The target is a carrier domain-containing protein from Actinomycetes.

Target sequence: MSTAPADVEQTIREFLTRVEKLPEALTPDLPLYADGIGLDSLETAELSAILEDDHGTDPFQGDELPQTVGDILSFYAA

Starting nanobody, numbered sequentially along the chain: QVQLQESGGGLVQAGGSLRLSCAASGSTLSTYSVGWYRQAPGKEREFVAGILWNGRTHYADSVKGRFTISRDNDTVYLQMNSLKPEDTAVYYCAARQFGRGRGYLGPLYWGQGTQVTVSS

Predicted complex (target, then binder):
């Protein structure tokens, strides 16, 4: 059930590559939205669905939205 | 290459309703993520609403409760109720096919836009 952080990071990396928003360094502190990677709402929803498909749970369904790459990684590390 | 065509735009009084449609030539939208975006003069294009390949929907805060996105077979709709002058913009649909295990992401396709004008 638990998912290794490297597997989740790879999913994020592949997605960001697909939408042409992969930064030079994908670090945990990197913001997901306008102040960082720049995901829009459709891209965020697509990433949410891909993470659920690949890793079984969706960090974007909770009351608090992930704000950084690290927030997503930490969600799966628990 | 997929071509998208929006329809349903027009002039409407504040408080009125319009229903936009987005259809693809040569393909269905049933396996696509589809988003509606709008751009008012002098402003950046902004997200309005989206429906994913799996049926999940998302809305910008400014339209929640007033707009509804839906899919019926091969067509994606945006029902716009309680329209305000601030909703005046060219509305674009954009679509992207996602496929896990099929290879890479398809390109993002854009429609030509349909004008929505809400008069006070």
């Amino acid at each position: 059930m638990s998912t290794a952080p490297a597997d989740v990071e790879q999913t994020i990396r592949e997605f960001l590559t697909r939408v042409e928003k992969l930064p030079e360094a994908l670090t945990p502190d990197l913001p997901l939205y306008a102040d960082g990677i720049g995901l829009d709402s459709l891209e965020t929803a697509e990433l949410s669905a891909i993470l659920e498909d690949d890793h079984g749970t969706d960090p974007f369904q909770g009351d608090e939205l992930p704000q950084t790459v690290g927030d997503i990684l930490s969600f799966y590390a628990a | 290459q997929v071509q998208l065509q929006e329809s349903g735009g027009g002039l409407v009084q504040a408080g009125g309703s319009l229903r936009l449609s987005c259809a693809a030539s040569g393909s269905t939208l049933s396996t696509y993520s589809v988003g509606w975006y709008r751009q008012a003069p002098g402003k950046e294009r902004e997200f309005v609403a989206g429906i994913l390949w799996n049926g999940r929907t998302h809305y910008a805060d400014s339209v929640k409760g007033r707009f509804t996105i839906s899919r019926d077979n091969d067509t994606v709709y945006l029902q716009m109720n309680s329209l305000k002058p601030e909703d005046t913009a060219v509305y674009y649909c954009a679509a992207r096919q996602f496929g896990r295990g099929r290879g890479y992401l398809g390109p993002l396709y854009w429609g030509q836009g349909t004008q929505v004008t809400v008069s006070s």

All structures and binding effects described here are predicted by computer, not measured in a laboratory.

## Candidate 1: positions 35 and 52

The binder changes G to Y at position 35 and L to W at position 52, and predicted affinity falls. G35 in CDR1 only grazes target L42, while L52 in CDR2 packs against target A45. The candidate has no reliable pose, perhaps because the new rings crowd the interface. The starting sequence remains the working design.

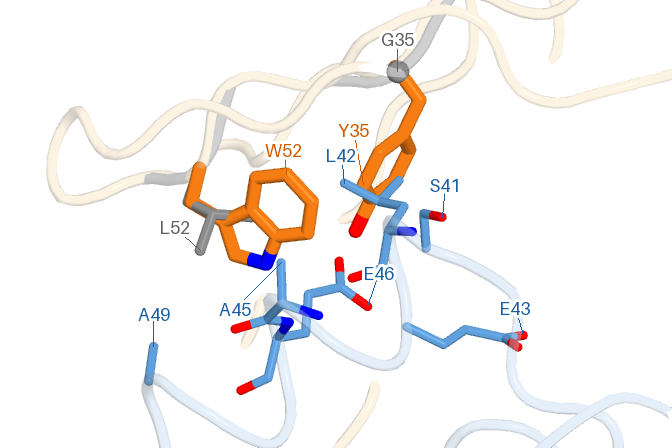
G to Y at 35 and L to W at 52, overlaid on the earlier pose near target L42 and A45, with old side chains gray, new ones orange and target residues blue. The close-ups each come from a single predicted structure, whose polar contacts are dashed; the text follows the consensus of the predictions, so the two can differ.

## Candidate 2: positions 52 and 98

With L to Y at position 52 and F to P at position 98, the candidate is expected to be a weaker binder. Its placement is uncertain. F98 in CDR3 lies against target E46 and I50; proline removes that ring and restricts the backbone, though a bulkier residue 52 could also be responsible. Neither mutation is kept.

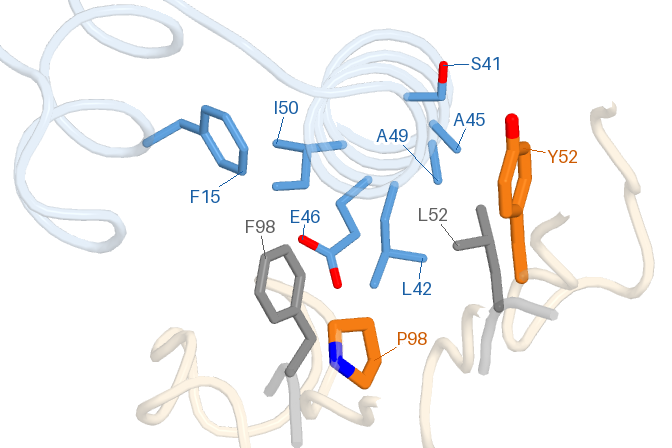
L to Y at 52 and F to P at 98, near target A45, E46 and I50.

## Candidate 3: positions 35 and 56

Changing G to S at position 35 and R to H at position 56 lowers predicted affinity. R56 in CDR2 forms salt bridges with target E52 and D58. Histidine is shorter and mostly neutral, so it probably cannot replace them, but no dependable pose shows this. Both mutations are dropped.

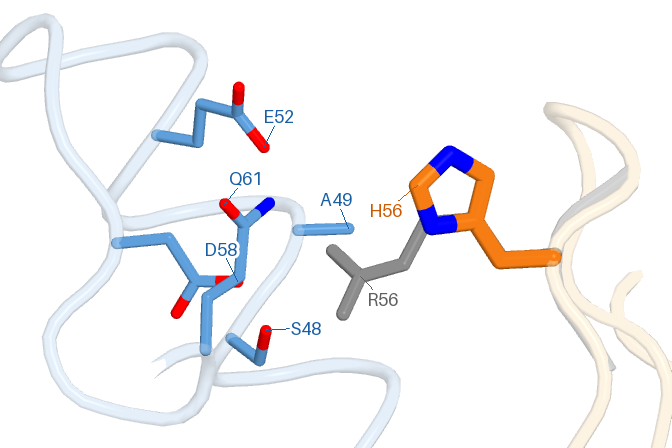
R to H at 56, overlaid on the earlier pose near target E52 and D58.

## Candidate 4: positions 33 and 34

This candidate carries S to H at position 33 and V to L at position 34, and is expected to bind more weakly. In CDR1, S33 packs against and hydrogen-bonds to target E46, while V34 brushes target L42. The larger replacements may not fit, and the binder's position is unresolved. The working design stands.

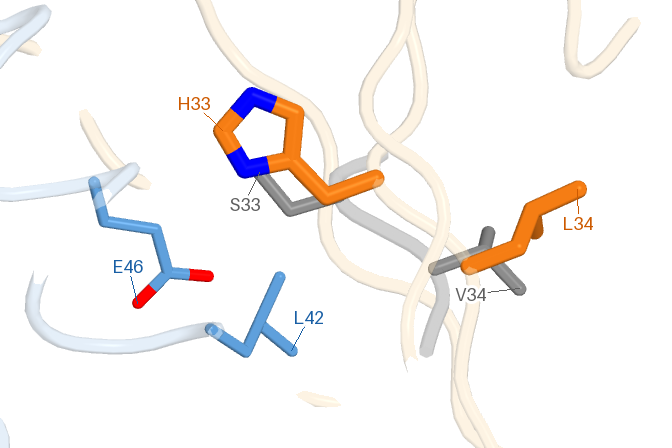
S to H at 33 and V to L at 34, near target L42 and E46.

## Candidate 5: positions 98 and 105

Predicted affinity rises with F to Y at position 98 and L to S at position 105. Y98 keeps the packing on target I50 but leaves E46, and S105 rests against target R18 as leucine did. Binder L52 gains contact with target E46, and binder R56 with A49. The backbone hydrogen bond to R18 moves from binder G103 to G99, suggesting that CDR3 settles differently. Neither mutation can be credited alone, and both enter the working design.

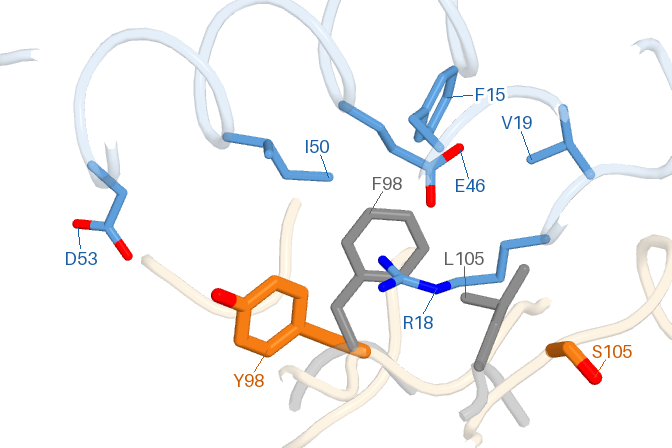
F to Y at 98 and L to S at 105, near target R18, E46 and I50.

## Candidate 6: positions 35 and 105

With G to H at position 35 and S to L at position 105, predicted affinity falls sharply. No reliable pose emerges. Leucine at 105 packs on target R18 in the starting design, so suspicion leans toward histidine crowding the space near target L42, although the effects are not separated. G35 and S105 stay.

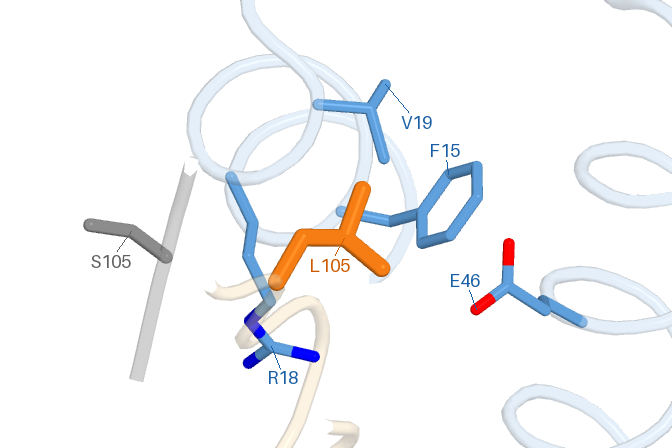
S to L at 105, overlaid on the earlier pose near target R18 and V19.

## Candidate 7: positions 53 and 100

W to V at position 53 and R to I at position 100 give a much weaker predicted binder. W53 in CDR2 covers target E46, A49 and I50 along a helix, and R100 in CDR3 pairs with target D54. Valine offers less surface and isoleucine has no charge, which may explain why the model cannot place the binder. Both are discarded.

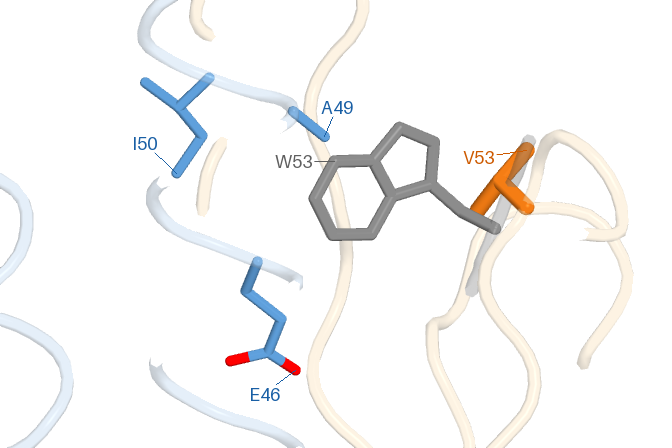
W to V at 53, near target E46, A49 and I50.

## Candidate 8: positions 52 and 100

The mutations are L to K at position 52 and R to K at position 100, and predicted affinity drops steeply. Lysine puts a charge where L52 packs against target A45 and E46. At 100 it preserves the charge but may not reproduce arginine's geometry toward target D54. The pose is too uncertain to distinguish these explanations, and neither mutation stays.

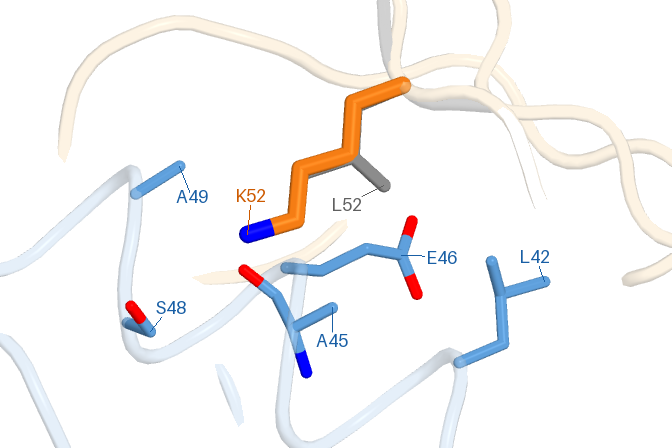
L to K at 52, overlaid on the earlier pose near target A45 and E46.

## Candidate 9: positions 52 and 108

Changing L to F at position 52 and L to V at position 108 is expected to weaken binding greatly. L108 in CDR3 only skims target L42. Phenylalanine keeps position 52 hydrophobic, yet no convincing pose results, so leucine's size and shape may matter against target A45. The working design keeps both leucines.

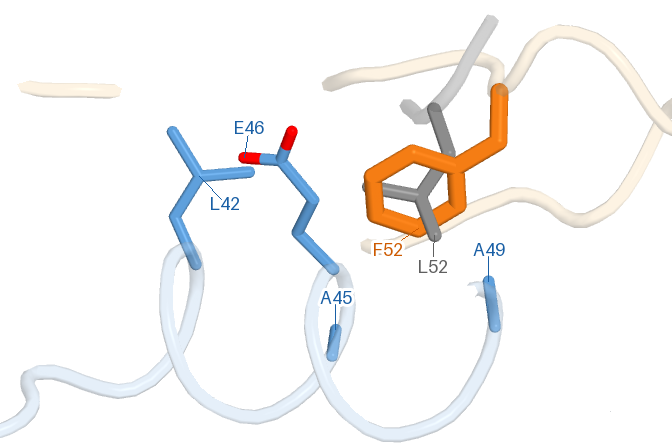
L to F at 52, near target A45 and E46.

## Candidate 10: positions 50 and 56

Predicted affinity falls a long way with G to E at position 50 and R to Q at position 56. Binder R56 now hydrogen-bonds to target S48 and packs on A49, besides pairing with E52 and D58. Glutamine cannot form salt bridges, and glutamate adds bulk and charge where G50 sits near target L42. Either could explain the unresolved pose, and both are dropped.

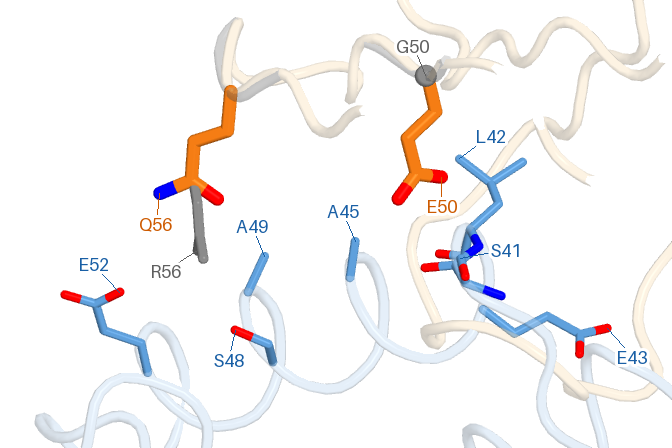
G to E at 50 and R to Q at 56, overlaid on the earlier pose near target L42, S48 and E52.

## Candidate 11: positions 53 and 104

With W to R at position 53 and Y to H at position 104, a far weaker binder is expected. The candidate cannot be placed reliably. Binder Y104 has no consistent target contact at this stage, so losing tryptophan's broad face against target A49 and I50 seems the likelier cause. Nothing is carried forward.

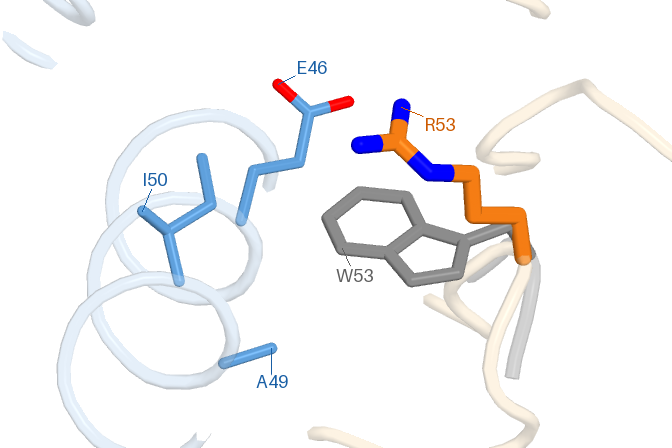
W to R at 53, near target E46, A49 and I50.

## Candidate 12: positions 96 and 107

Here CDR3 takes R to H at position 96 and P to K at position 107, and predicted affinity falls. H96 still packs on target V19 and E46 and hydrogen-bonds to E46, but arginine's salt bridges to E43 and E46 disappear, plausibly the main cost. K107 only grazes target R18, and packing on R18 passes from binder S105 to Y98. The pair is set aside.

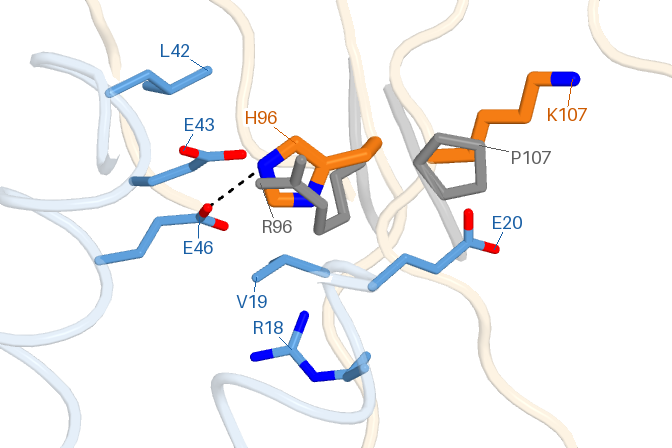
R to H at 96 and P to K at 107, near target R18, V19, E43 and E46.

## Candidate 13: positions 33 and 102

S to A at position 33 and R to Y at position 102 make an expected stronger binder. A33 gives up the hydrogen bond to target E46 but packs on both L42 and E46. Where R102 has no lasting contact, Y102 lies along target Q10, R13, E14 and T17; an aromatic ring can cover the nonpolar parts of such polar side chains.

The backbones of binder Q97 and G101 gain hydrogen bonds to target R18 and E14, respectively, while binder R56 leaves A49 and S105 leaves R18. The wider footprint probably helps, though neither mutation is tested alone. Both join the working design.

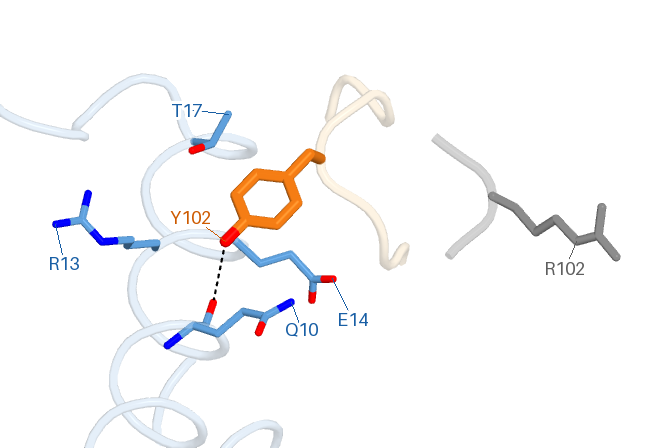
R to Y at 102, with the old binder overlaid on the new pose, near target Q10, R13, E14 and T17.

## Candidate 14: positions 99 and 108

Changing G to T at position 99 and L to K at position 108 sharply lowers predicted affinity. The G99 backbone hydrogen-bonds to target R18, and branched threonine may disfavor the necessary loop shape. Lysine also brings charge near hydrophobic target L42. Without a trustworthy pose the cause stays open, and the working design is unchanged.

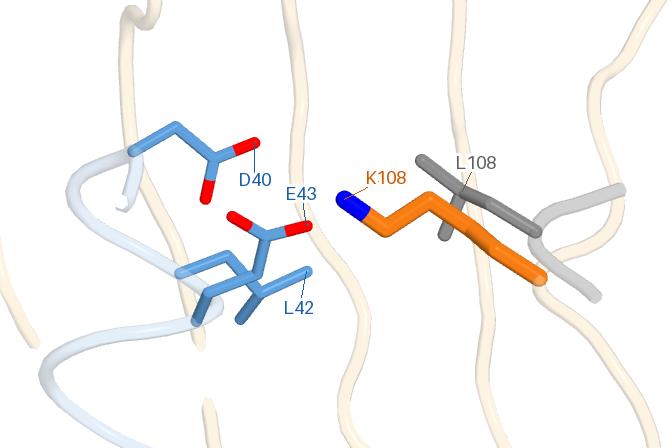
L to K at 108, near target D40, L42 and E43.

## Candidate 15: positions 35 and 96

The candidate with G to N at position 35 and R to L at position 96 is expected to bind far more weakly. It has no settled pose. Although binder R96 lies near the like charge of target R18, it pairs with E43 and E46, which leucine cannot do. Asparagine may also crowd target L42. Neither is retained.

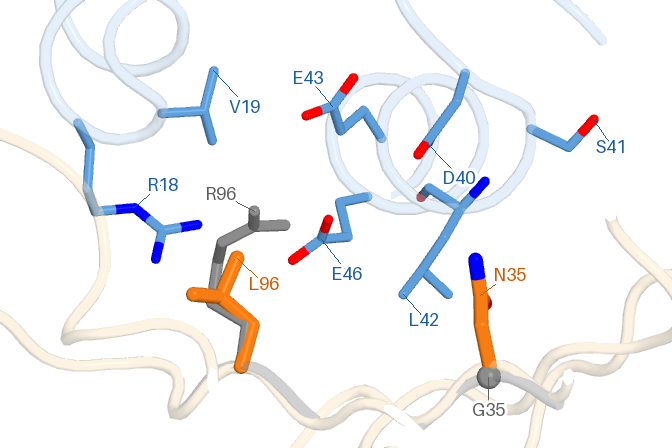
G to N at 35 and R to L at 96, overlaid on the earlier pose near target L42, E43 and E46.

## Candidate 16: positions 101 and 102

Predicted affinity falls steeply with G to R at position 101 and Y to D at position 102. Neither new residue holds a target contact, so the backbone bond to E14 and tyrosine's helix packing vanish. Binder Q97 loses its bond to target R18 and R100 its salt bridge to E14, although S105 regains R18. Aspartate may be repelled by E14, and arginine may alter the turn. Both are dropped.

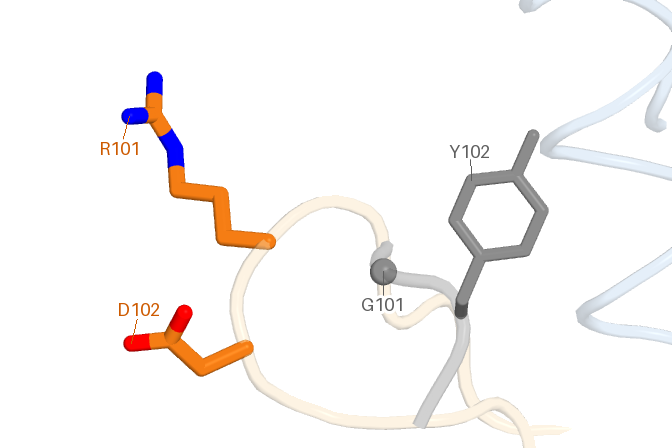
G to R at 101 and Y to D at 102, with the old binder overlaid on the new pose and no target residue close enough to draw.

## Candidate 17: positions 58 and 107

With H to I at position 58 and P to K at position 107, predicted affinity rises. I58 in CDR2 packs on target A45 as histidine did, and neither residue at 107 holds a target contact. The contacts do not explain the gain, though nonpolar isoleucine may suit alanine's methyl group better. Both mutations pass into the working design.

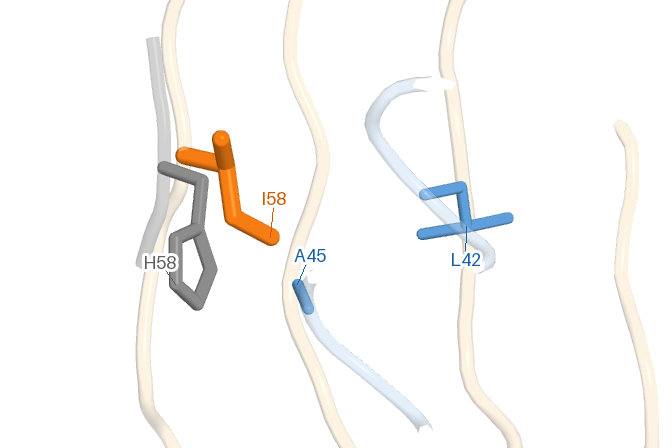
H to I at 58, near target L42 and A45.

## Candidate 18: positions 35 and 102

G to R at position 35 and Y to F at position 102 yield a much weaker expected binder. Y102 now hydrogen-bonds to target Q10 and packs on Q10, E14 and T17. Phenylalanine keeps the ring but lacks the hydroxyl. The pose is uncertain, and arginine crowding target L42 could alone account for the loss. G35 and Y102 remain.

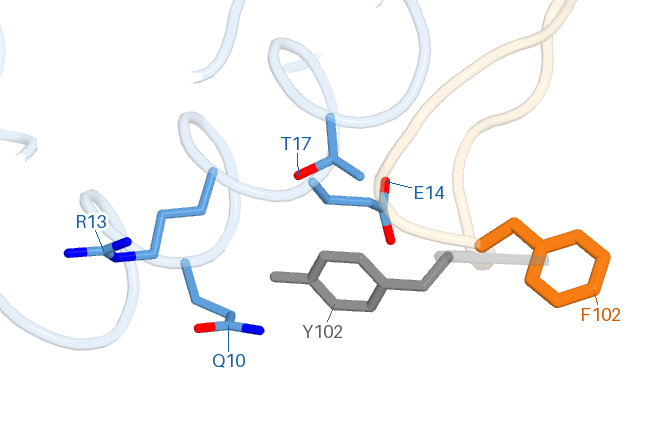
Y to F at 102, overlaid on the earlier pose near target Q10, E14 and T17.

## Candidate 19: positions 33 and 96

Changing A to L at position 33 and R to N at position 96 greatly reduces predicted affinity. L33 keeps alanine's contacts, but N96 only brushes target E46, losing the salt bridges and V19 packing, which probably matters more. Binder Y37 and W53 gain packing on target L42 and A49, respectively, while L52 leaves E46 and R100 loses its salt bridge to E14. Neither mutation is kept.

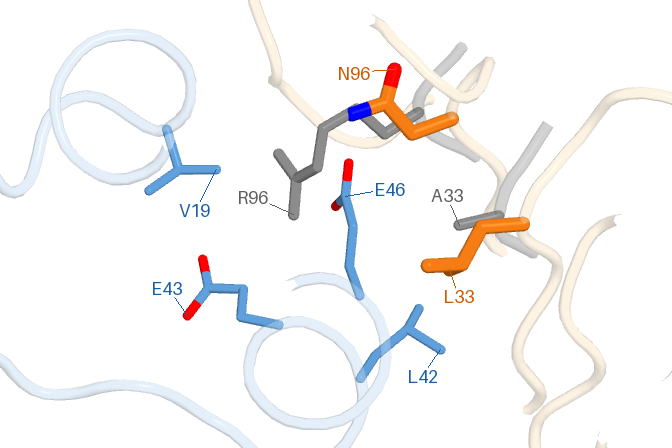
A to L at 33 and R to N at 96, near target V19, L42, E43 and E46.

## What the predictions favor

Candidate 17 is the best design, carrying A33, I58, Y98, Y102, S105 and K107. It has a confidently modelled interface and is expected to be a far stronger binder than the start.

Final sequence: QVQLQESGGGLVQAGGSLRLSCAASGSTLSTYAVGWYRQAPGKEREFVAGILWNGRTIYADSVKGRFTISRDNDTVYLQMNSLKPEDTAVYYCAARQYGRGYGYSGKLYWGQGTQVTVSS

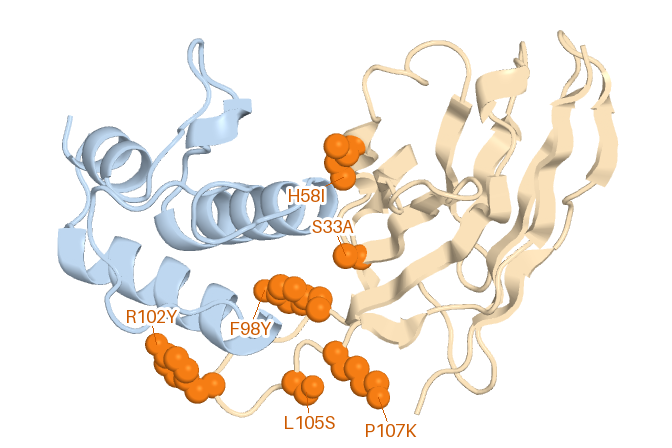
The final complex, with the target pale blue, the binder pale orange and side chains that differ from the start as orange spheres.

The predictions favor arginines facing the target's acidic residues: binder R96 against E43 and E46, R56 against E52 and D58, and R100 against E14 and D54. Between them, target L42, A45, E46 and I50 take hydrophobic packing from a small A33, aliphatic L52 and I58, and aromatic W53. In the framework, F47 covers target S41 and L42, and Y37 hydrogen-bonds to D40.

In CDR3, the models favor Y102 along target Q10, E14 and T17, and Y104 against R18. Binder glycines 99 and 106 make backbone hydrogen bonds to target R18, and G101 makes one to E14.

Since mutations come in pairs, individual preferences remain inferences. The pattern argues against adding a side chain at binder position 35, putting rings or charge at 52, replacing W53 or the interface arginines, and substituting the glycines that bond CDR3 to the target.